Interviewer: The target is the ribosome assembly RNA-binding protein YhbY from Eubacteriales: MAINGNQRAYLRAEANSLDSLLHIGKDDVNENIITELDNLLRTRELVKVTVLKTNTTPIKELANDLAEKTAADIVQVIGRKFVLYKFSEELAKKGKTIYNL

The starting nanobody is: QVQLVESGGGSVQAGGSLRLSCAASGSTSSIWVMGWFRQAPGKEREGVAALRTRSGRTYYADSVKGRFTVSLDNAKNTVYLQMNSLKPEDTALYYCAAGLVLYGYQLDPEDYDYWGQGTQVTVSA

This is the structural model for those sequences.
Amino acid sequence: MAINGNQRAYLRAEANSLDSLLHIGKDDVNENIITELDNLLRTRELVKVTVLKTNTTPIKELANDLAEKTAADIVQVIGRKFVLYKFSEELAKKGKTIYNL
Amino acid sequence: QVQLVESGGGSVQAGGSLRLSCAASGSTSSIWVMGWFRQAPGKEREGVAALRTRSGRTYYADSVKGRFTVSLDNAKNTVYLQMNSLKPEDTALYYCAAGLVLYGYQLDPEDYDYWGQGTQVTVSA
């Protein structure tokens, strides 16, 4: 379920207080990073990622690539950070979804 | 710098078909989503269909789902909108748009960075 602009604005506000849960260093995106991000999205739904300066890939390209590979939505791209959102079917089945969309 | 040129608009009777084309030029490798939007007189611009250029994933407004198909020819940097079973309410100026960031709802015009000039579609009863 894709988020709309109002939902994205709500999630941006929620993301302001988040710590980055994933840091991407000099290595390019690989299966380990994708698997870790999938797990974070499945359990947290809203995930902030920091791209370390050792990675020279443009931030927007990294965010787009990871959003595609995890089927997540980009909520925000600011500086060397970006925020992804993905509805968690697992949490929904347990009545434990985190964000009120 | 991206430029978008729509073509293929015209007049057709209800039940007919049209195929719109949108050719992209310039920094086309930076484009991650192509969208079709429309605006009828006195109404807000609304999303019709979109396609993510890498995965090929597509998005449709409920009002056109099952009737319209968006597709991409990567070799020509051209996105198409096949419009079947056209209705008078489909009458509008149709715009092509390109986005550089994959924000969530792909049918939100505020998330697109580049726009074409539009091509008119008129569907008579």
């Amino acid at each position: 379920m894709a988020i709309n602009g109002n939902q994205r604005a709500y999630l941006r506000a929620e993301a302001n207080s988040l710590d980055s849960l994933l840091h991407i260093g000099k290595d390019d995106v690989n299966e380990n990073i994708i698997t870790e991000l999938d797990n974070l999205l499945r359990t947290r739904e809203l995930v902030k990622v920091t791209v370390l300066k050792t990675n020279t890939t443009p931030i927007k390209e990294l965010a787009n690539d990871l959003a595609e590979k995890t089927a997540a939505d980009i909520v925000q791209v600011i500086g060397r950070k970006f925020v992804l959102y993905k509805f968690s079917e697992e949490l929904a089945k347990k009545g434990k979804t985190i964000y009120n969309l | 710098q991206v430029q978008l040129v729509e073509s293929g608009g015209g007049s057709v009777q209800a039940g007919g078909s049209l195929r719109l084309s949108c050719a992209a030029s310039g920094s086309t490798s930076s484009i991650w989503v192509m969208g079709w939007f429309r605006q009828a007189p006195g109404k807000e611009r609304e999303g019709v269909a979109a396609l993510r250029t890498r995965s090929g994933r597509t998005y449709y407004a409920d009002s056109v789902k099952g009737r319209f198909t968006v597709s991409l020819d990567n070799a020509k940097n051209t996105v198409y909108l096949q419009m079947n079973s056209l209705k008078p309410e489909d009458t509008a100026l149709y715009y092509c748009a390109a986005g550089l960031v994959l924000y969530g709802y792909q049918l939100d015009p505020e998330d697109y960075d580049y726009w074409g000039q539009g091509t008119q579609v008129t569907v008579s009863a």

Designer: Every structure and change in binding here is predicted, not measured.

Interviewer: In the binder's CDR1, Trp32 rests against the target's helical Glu61, Asn64, Asp65 and Glu68. What's the binding outcome of W32K?

Designer: A large predicted reduction, with no reliable pose. Lysine's charge suits this acidic patch, but probably cannot replace the broad indole ring.

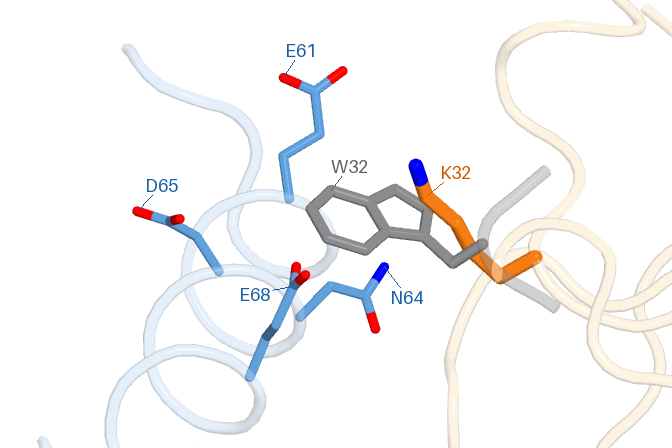
W32K beside target Glu61, Asn64, Asp65 and Glu68, with the old side chain gray, the new orange and target residues blue. Throughout, dashed lines are the polar contacts of just the one model drawn; only those that persist from model to model count as bonds in the text.

Interviewer: Gly104 in CDR3 grazes target Ala2, Ile3 and Asp73. Would you keep G104D or drop it?

Designer: Drop it; predicted binding suffers badly, and the binder's placement becomes uncertain. Aspartate may repel target Asp73 or strain a turn that needs glycine.

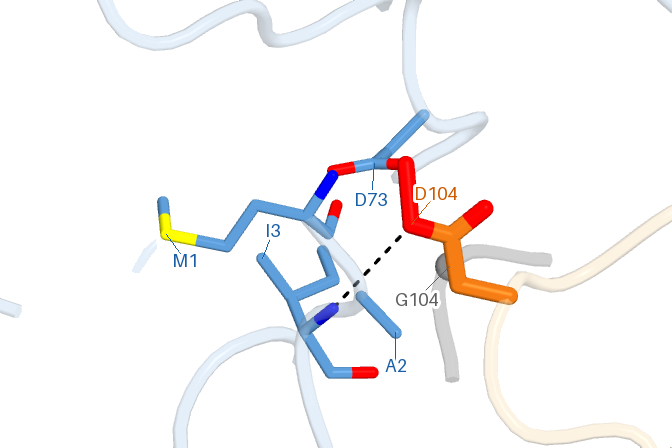
G104D with target Ala2, Ile3 and Asp73.

Interviewer: Binder Tyr105 shares a backbone hydrogen bond with target Ile3, while binder Trp32 covers the helix. Would W32Y/Y105F mature affinity?

Designer: No, it sharply erodes predicted affinity, and no dependable pose emerges. Both mutations preserve an aromatic ring, but their effects can't be separated.

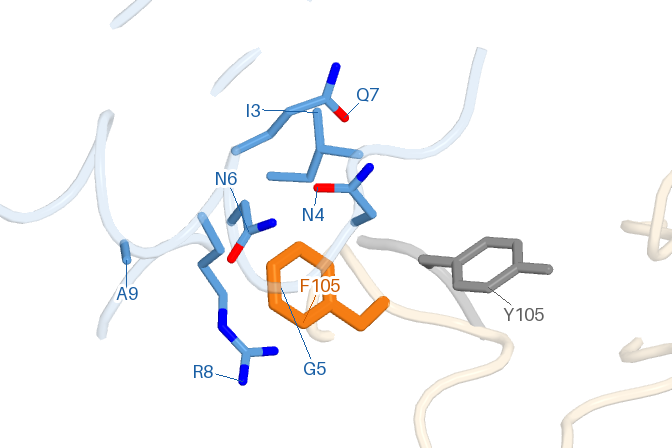
Y105F with target Ile3, Asn4, Gly5 and Arg8.

Interviewer: W32V puts a small, branched residue at that same helix contact. Does it bind more tightly or more loosely than the baseline, our best design so far?

Designer: More loosely, by prediction, with an uncertain pose. Valine is hydrophobic but probably too short to cover the surface tryptophan does.

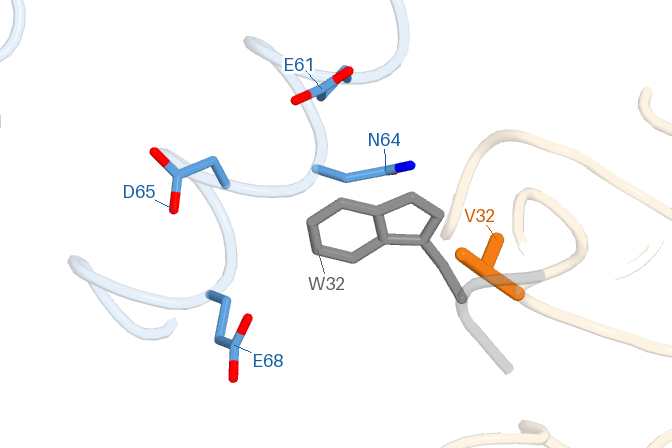
W32V with target Glu61, Asn64, Asp65 and Glu68.

Interviewer: G104D/Y105F changes two binder neighbors that meet target Ile3. Does it gain or lose affinity?

Designer: It loses much of its predicted affinity and has no clear pose. G104D alone does similar damage, so this round says little about phenylalanine.

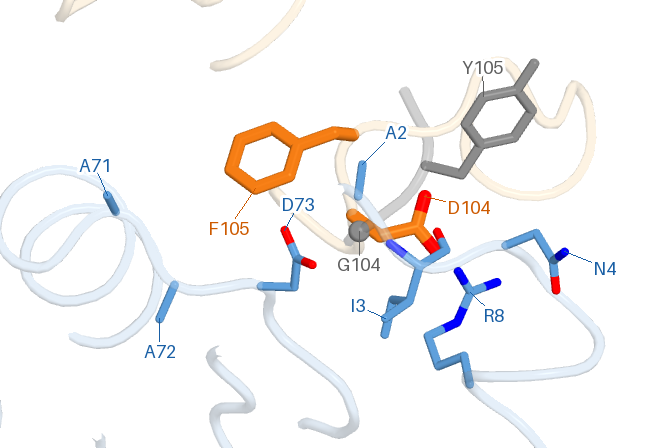
G104D/Y105F laid onto the earlier design's pose, with target Ala2, Ile3, Arg8 and Asp73.

Interviewer: Leu102 in CDR3 leans on target Asn64 and Glu68, and its backbone hydrogen-bonds to Asn64 and Ile74. What does L102A do to binding?

Designer: It brings a predicted improvement and becomes the baseline. Ala102 keeps only the backbone bond to Asn64, but binder Tyr103 now reaches target Gln76 and Val77, and binder Tyr59 meets target Ala2. Target Glu68 loses its salt bridge to binder Arg52 and its bond to binder Ser55's backbone, and binder Trp32 leaves target Asp65. The smaller side chain may let CDR3 settle against the target's strand.

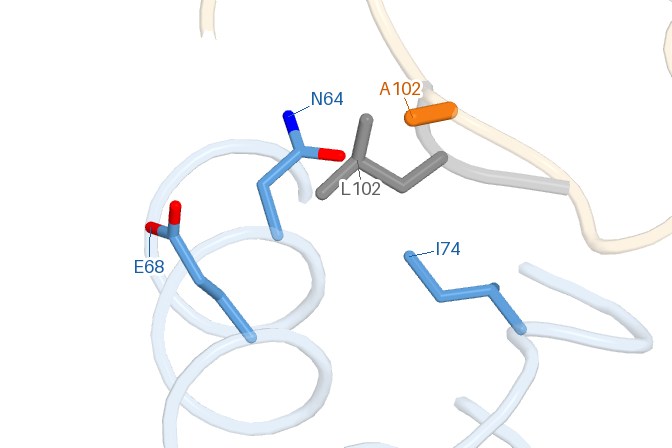
L102A with target Asn64, Glu68 and Ile74.

Interviewer: Binder Val101 now nestles against target Lys60, Ile74 and Val77, and binder Tyr105 against target Asn4, Gly5 and Arg8. Is V101N/Y105S one to keep or drop?

Designer: Drop it; computed binding falls steeply, with no trustworthy pose. I suspect asparagine fits poorly on that hydrophobic patch, though serine may contribute.

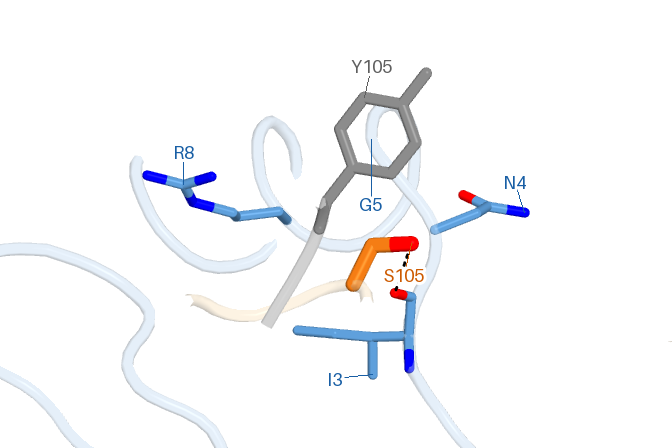
Y105S with target Ile3, Asn4, Gly5 and Arg8.

Interviewer: Binder Trp32 touches target Asn64, and binder Tyr103 spans target Arg8 and Ile74 through Val77. Is W32Y/Y103R affinity-maturing?

Designer: No, modelled affinity erodes severely, and the pose is unresolved. Arginine could sacrifice ring packing and repel target Arg8, but W32Y may also be responsible.

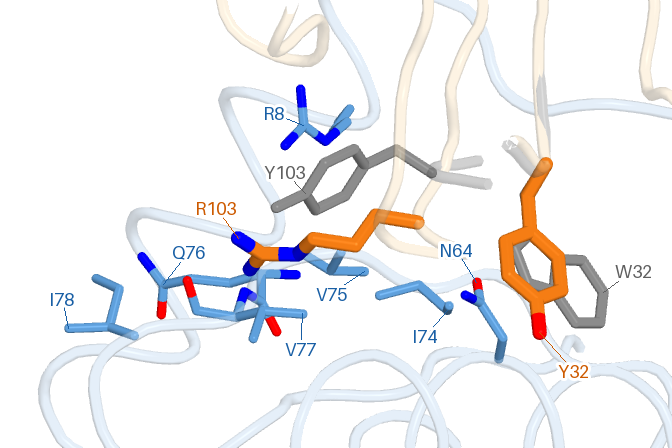
W32Y/Y103R laid onto the earlier design's pose, with target Arg8, Asn64 and Ile74 through Ile78.

Interviewer: W32H/Y59F alters the binder's contacts with target Asn64 and Ala2, respectively. Is binding tighter or looser?

Designer: Neither; it is predicted to bind about as well, so the baseline stays. His32 touches target Asn64 and hydrogen-bonds to it and Glu61, while Phe59 still meets Ala2. Histidine plausibly substitutes because it too has a ring with a hydrogen-bonding nitrogen.

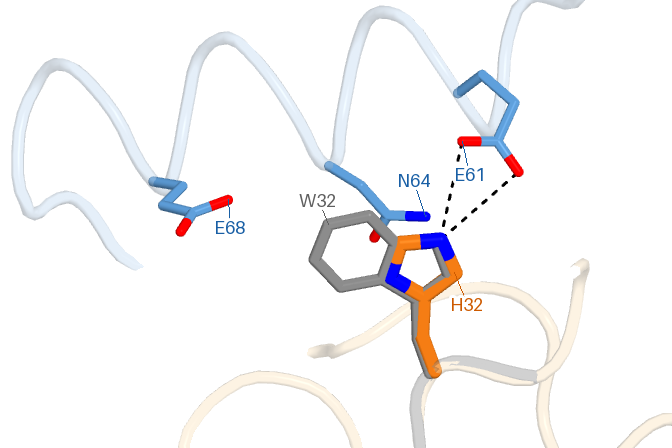
W32H with target Glu61, Asn64 and Glu68.

Interviewer: Leu100 in CDR3 bonds to target Asn64 through its backbone. Does L100T gain or lose affinity?

Designer: Neither gain nor loss is predicted, and it isn't carried forward. Thr100 keeps that bond and adds one to target Lys60, while binder Arg52 regains its salt bridge with target Glu68. These polar contacts may only repay the cost of displacing water.

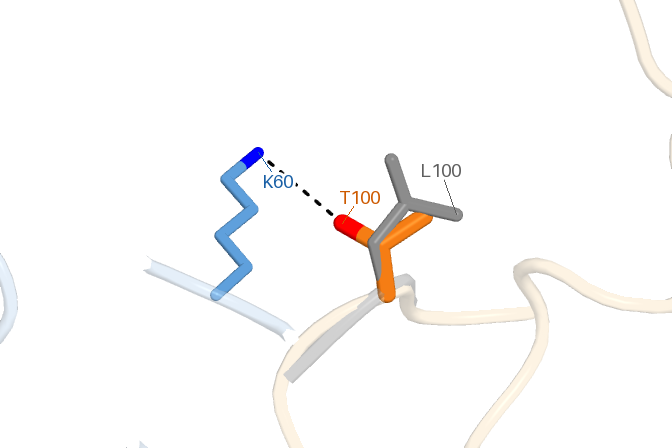
L100T with target Lys60.

Interviewer: Binder Tyr105 lies along target Asn4, Gly5 and Arg8, and binder Asp108 just brushes Arg8. What's the outcome of Y105D/D108E?

Designer: A large predicted improvement, and both mutations join the baseline. Asp105 forms a backbone hydrogen bond with target Ile3 and touches Asn4, while Glu108 reaches target Gly5. Binder Trp32 gains a hydrogen bond to target Glu61, though binder Gly104 loses its backbone bond to target Ile74. Acidic residues may suit the start of this target helix, near positive Arg8, but neither mutation is tested alone.

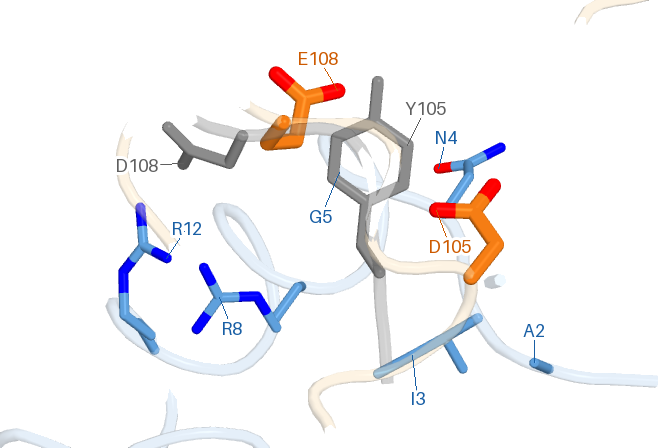
Y105D/D108E with target Ile3, Asn4, Gly5, Arg8 and Arg12.

Interviewer: Binder Leu100 has its backbone bond to target Asn64, and binder Val101 contacts target Lys60, Ile74 and Val77. Would you keep L100V/V101D?

Designer: Drop it; binding is expected to suffer greatly, and no convincing pose remains. Burying a carboxylate against hydrophobic residues probably outweighs any attraction to Lys60, although L100V isn't cleared.

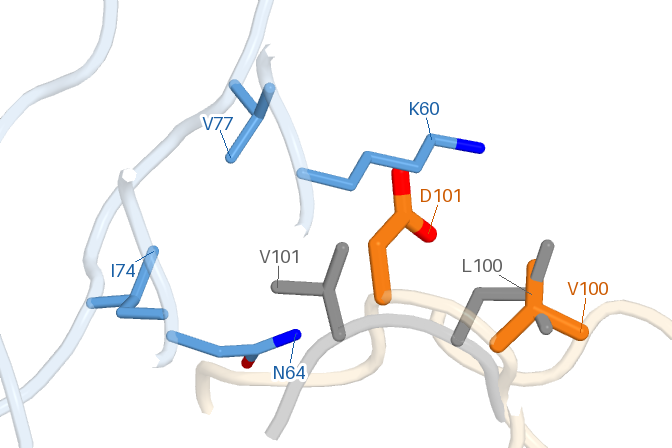
L100V/V101D laid onto the earlier design's pose, with target Lys60, Asn64, Ile74 and Val77.

Interviewer: Binder Trp32 now hydrogen-bonds to target Glu61 and lies against Asn64 and Glu68. Does W32R mature affinity?

Designer: No, it erodes predicted affinity. Arg32 retains only the Asn64 contact and forms no salt bridge, suggesting again that shape matters more here than positive charge.

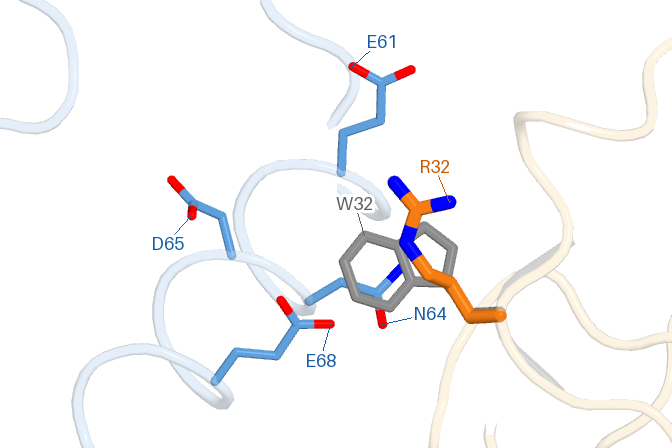
W32R with target Glu61, Asn64, Asp65 and Glu68.

Interviewer: V101N/D105G replaces the valine on target Lys60, Ile74 and Val77, and the aspartate at target Ile3 and Asn4. Tighter or looser than the baseline?

Designer: Far looser in the prediction, without a settled pose. Polarity at binder position 101 is again a suspect, and glycine may also make the loop too flexible.

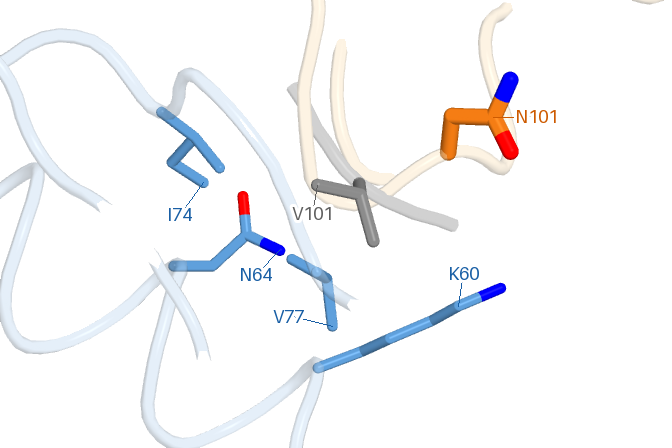
V101N with target Lys60, Asn64, Ile74 and Val77.

Interviewer: W32E puts an acid where tryptophan meets target Glu61, Asn64 and Glu68. Is affinity gained or lost?

Designer: It loses predicted affinity. Glu32 holds only the Asn64 contact, which binder Arg54 now shares. Losing the ring and facing other acids probably both hurt.

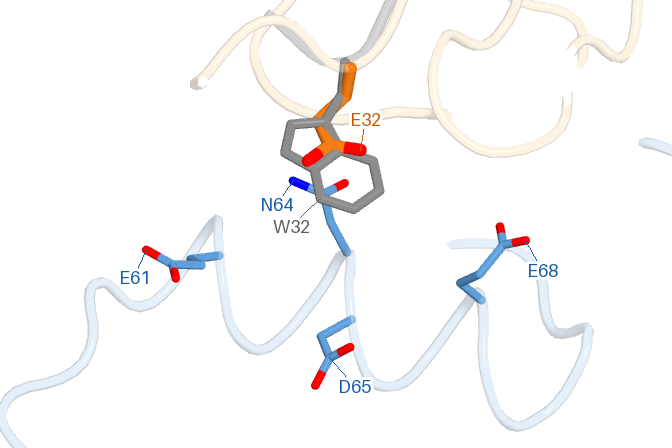
W32E with target Glu61, Asn64, Asp65 and Glu68.

Interviewer: Arg52 in CDR2 only skims target Glu68 and Asp73, and binder Leu100 bonds through its backbone to target Asn64. How does R52N/L100Y affect binding?

Designer: An improvement is predicted, so both carry forward. Asn52 hydrogen-bonds to target Glu68, and Tyr100 keeps the backbone bond. Binder Trp32 shifts its packing from target Glu68 to Glu61, and binder Asp105 adds packing against target Ile3. The shorter asparagine may fit Glu68 better, but the credit belongs to the pair; the contacts show no role for the tyrosine ring.

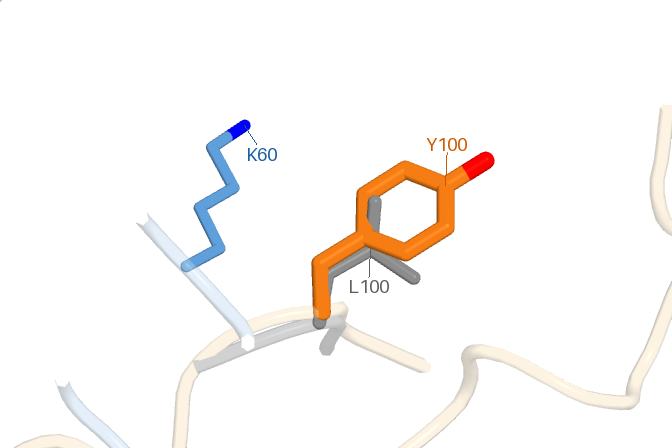
L100Y with target Lys60.

Interviewer: Which design is best overall?

Designer: The one carrying R52N/L100Y/L102A/Y105D/D108E, with a confidently modelled interface and far better predicted binding than the start: QVQLVESGGGSVQAGGSLRLSCAASGSTSSIWVMGWFRQAPGKEREGVAALNTRSGRTYYADSVKGRFTVSLDNAKNTVYLQMNSLKPEDTALYYCAAGYVAYGDQLEPEDYDYWGQGTQVTVSA

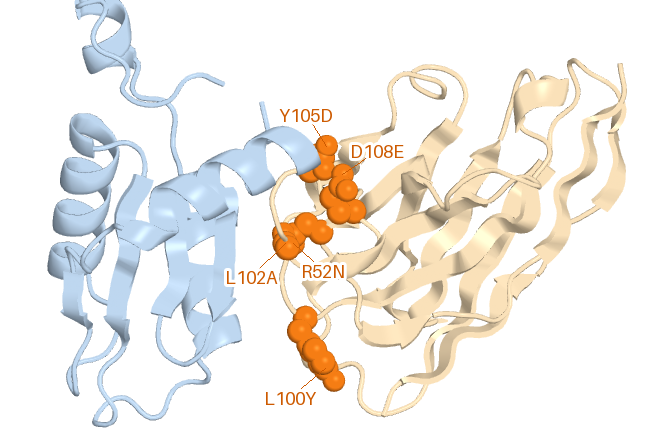
The final complex, with the target pale blue, the binder pale orange and side chains that differ from the start as orange spheres.

Interviewer: What does this target want from a binder?

Designer: The predictions favor hydrophobic packing on the target's Ile74 to Val77 strand, supplied by binder Val101 and Tyr103, with a small alanine between them. Along the acidic helix, they favor a hydrogen-bonding ring at binder position 32, backbone bonds from positions 100 and 102 to target Asn64, and partners for target Glu68 such as binder Asn52 and Arg57. Near the target's N-terminus, they favor the binder's acidic Asp105 and Glu108, with Asp111 forming a salt bridge to target Arg8.

Binder position 100 tolerates varied side chains. The predictions argue against charged residues or valine at 32, aspartate at 104 and, judging only from paired mutations, polar residues at 101 and arginine at 103.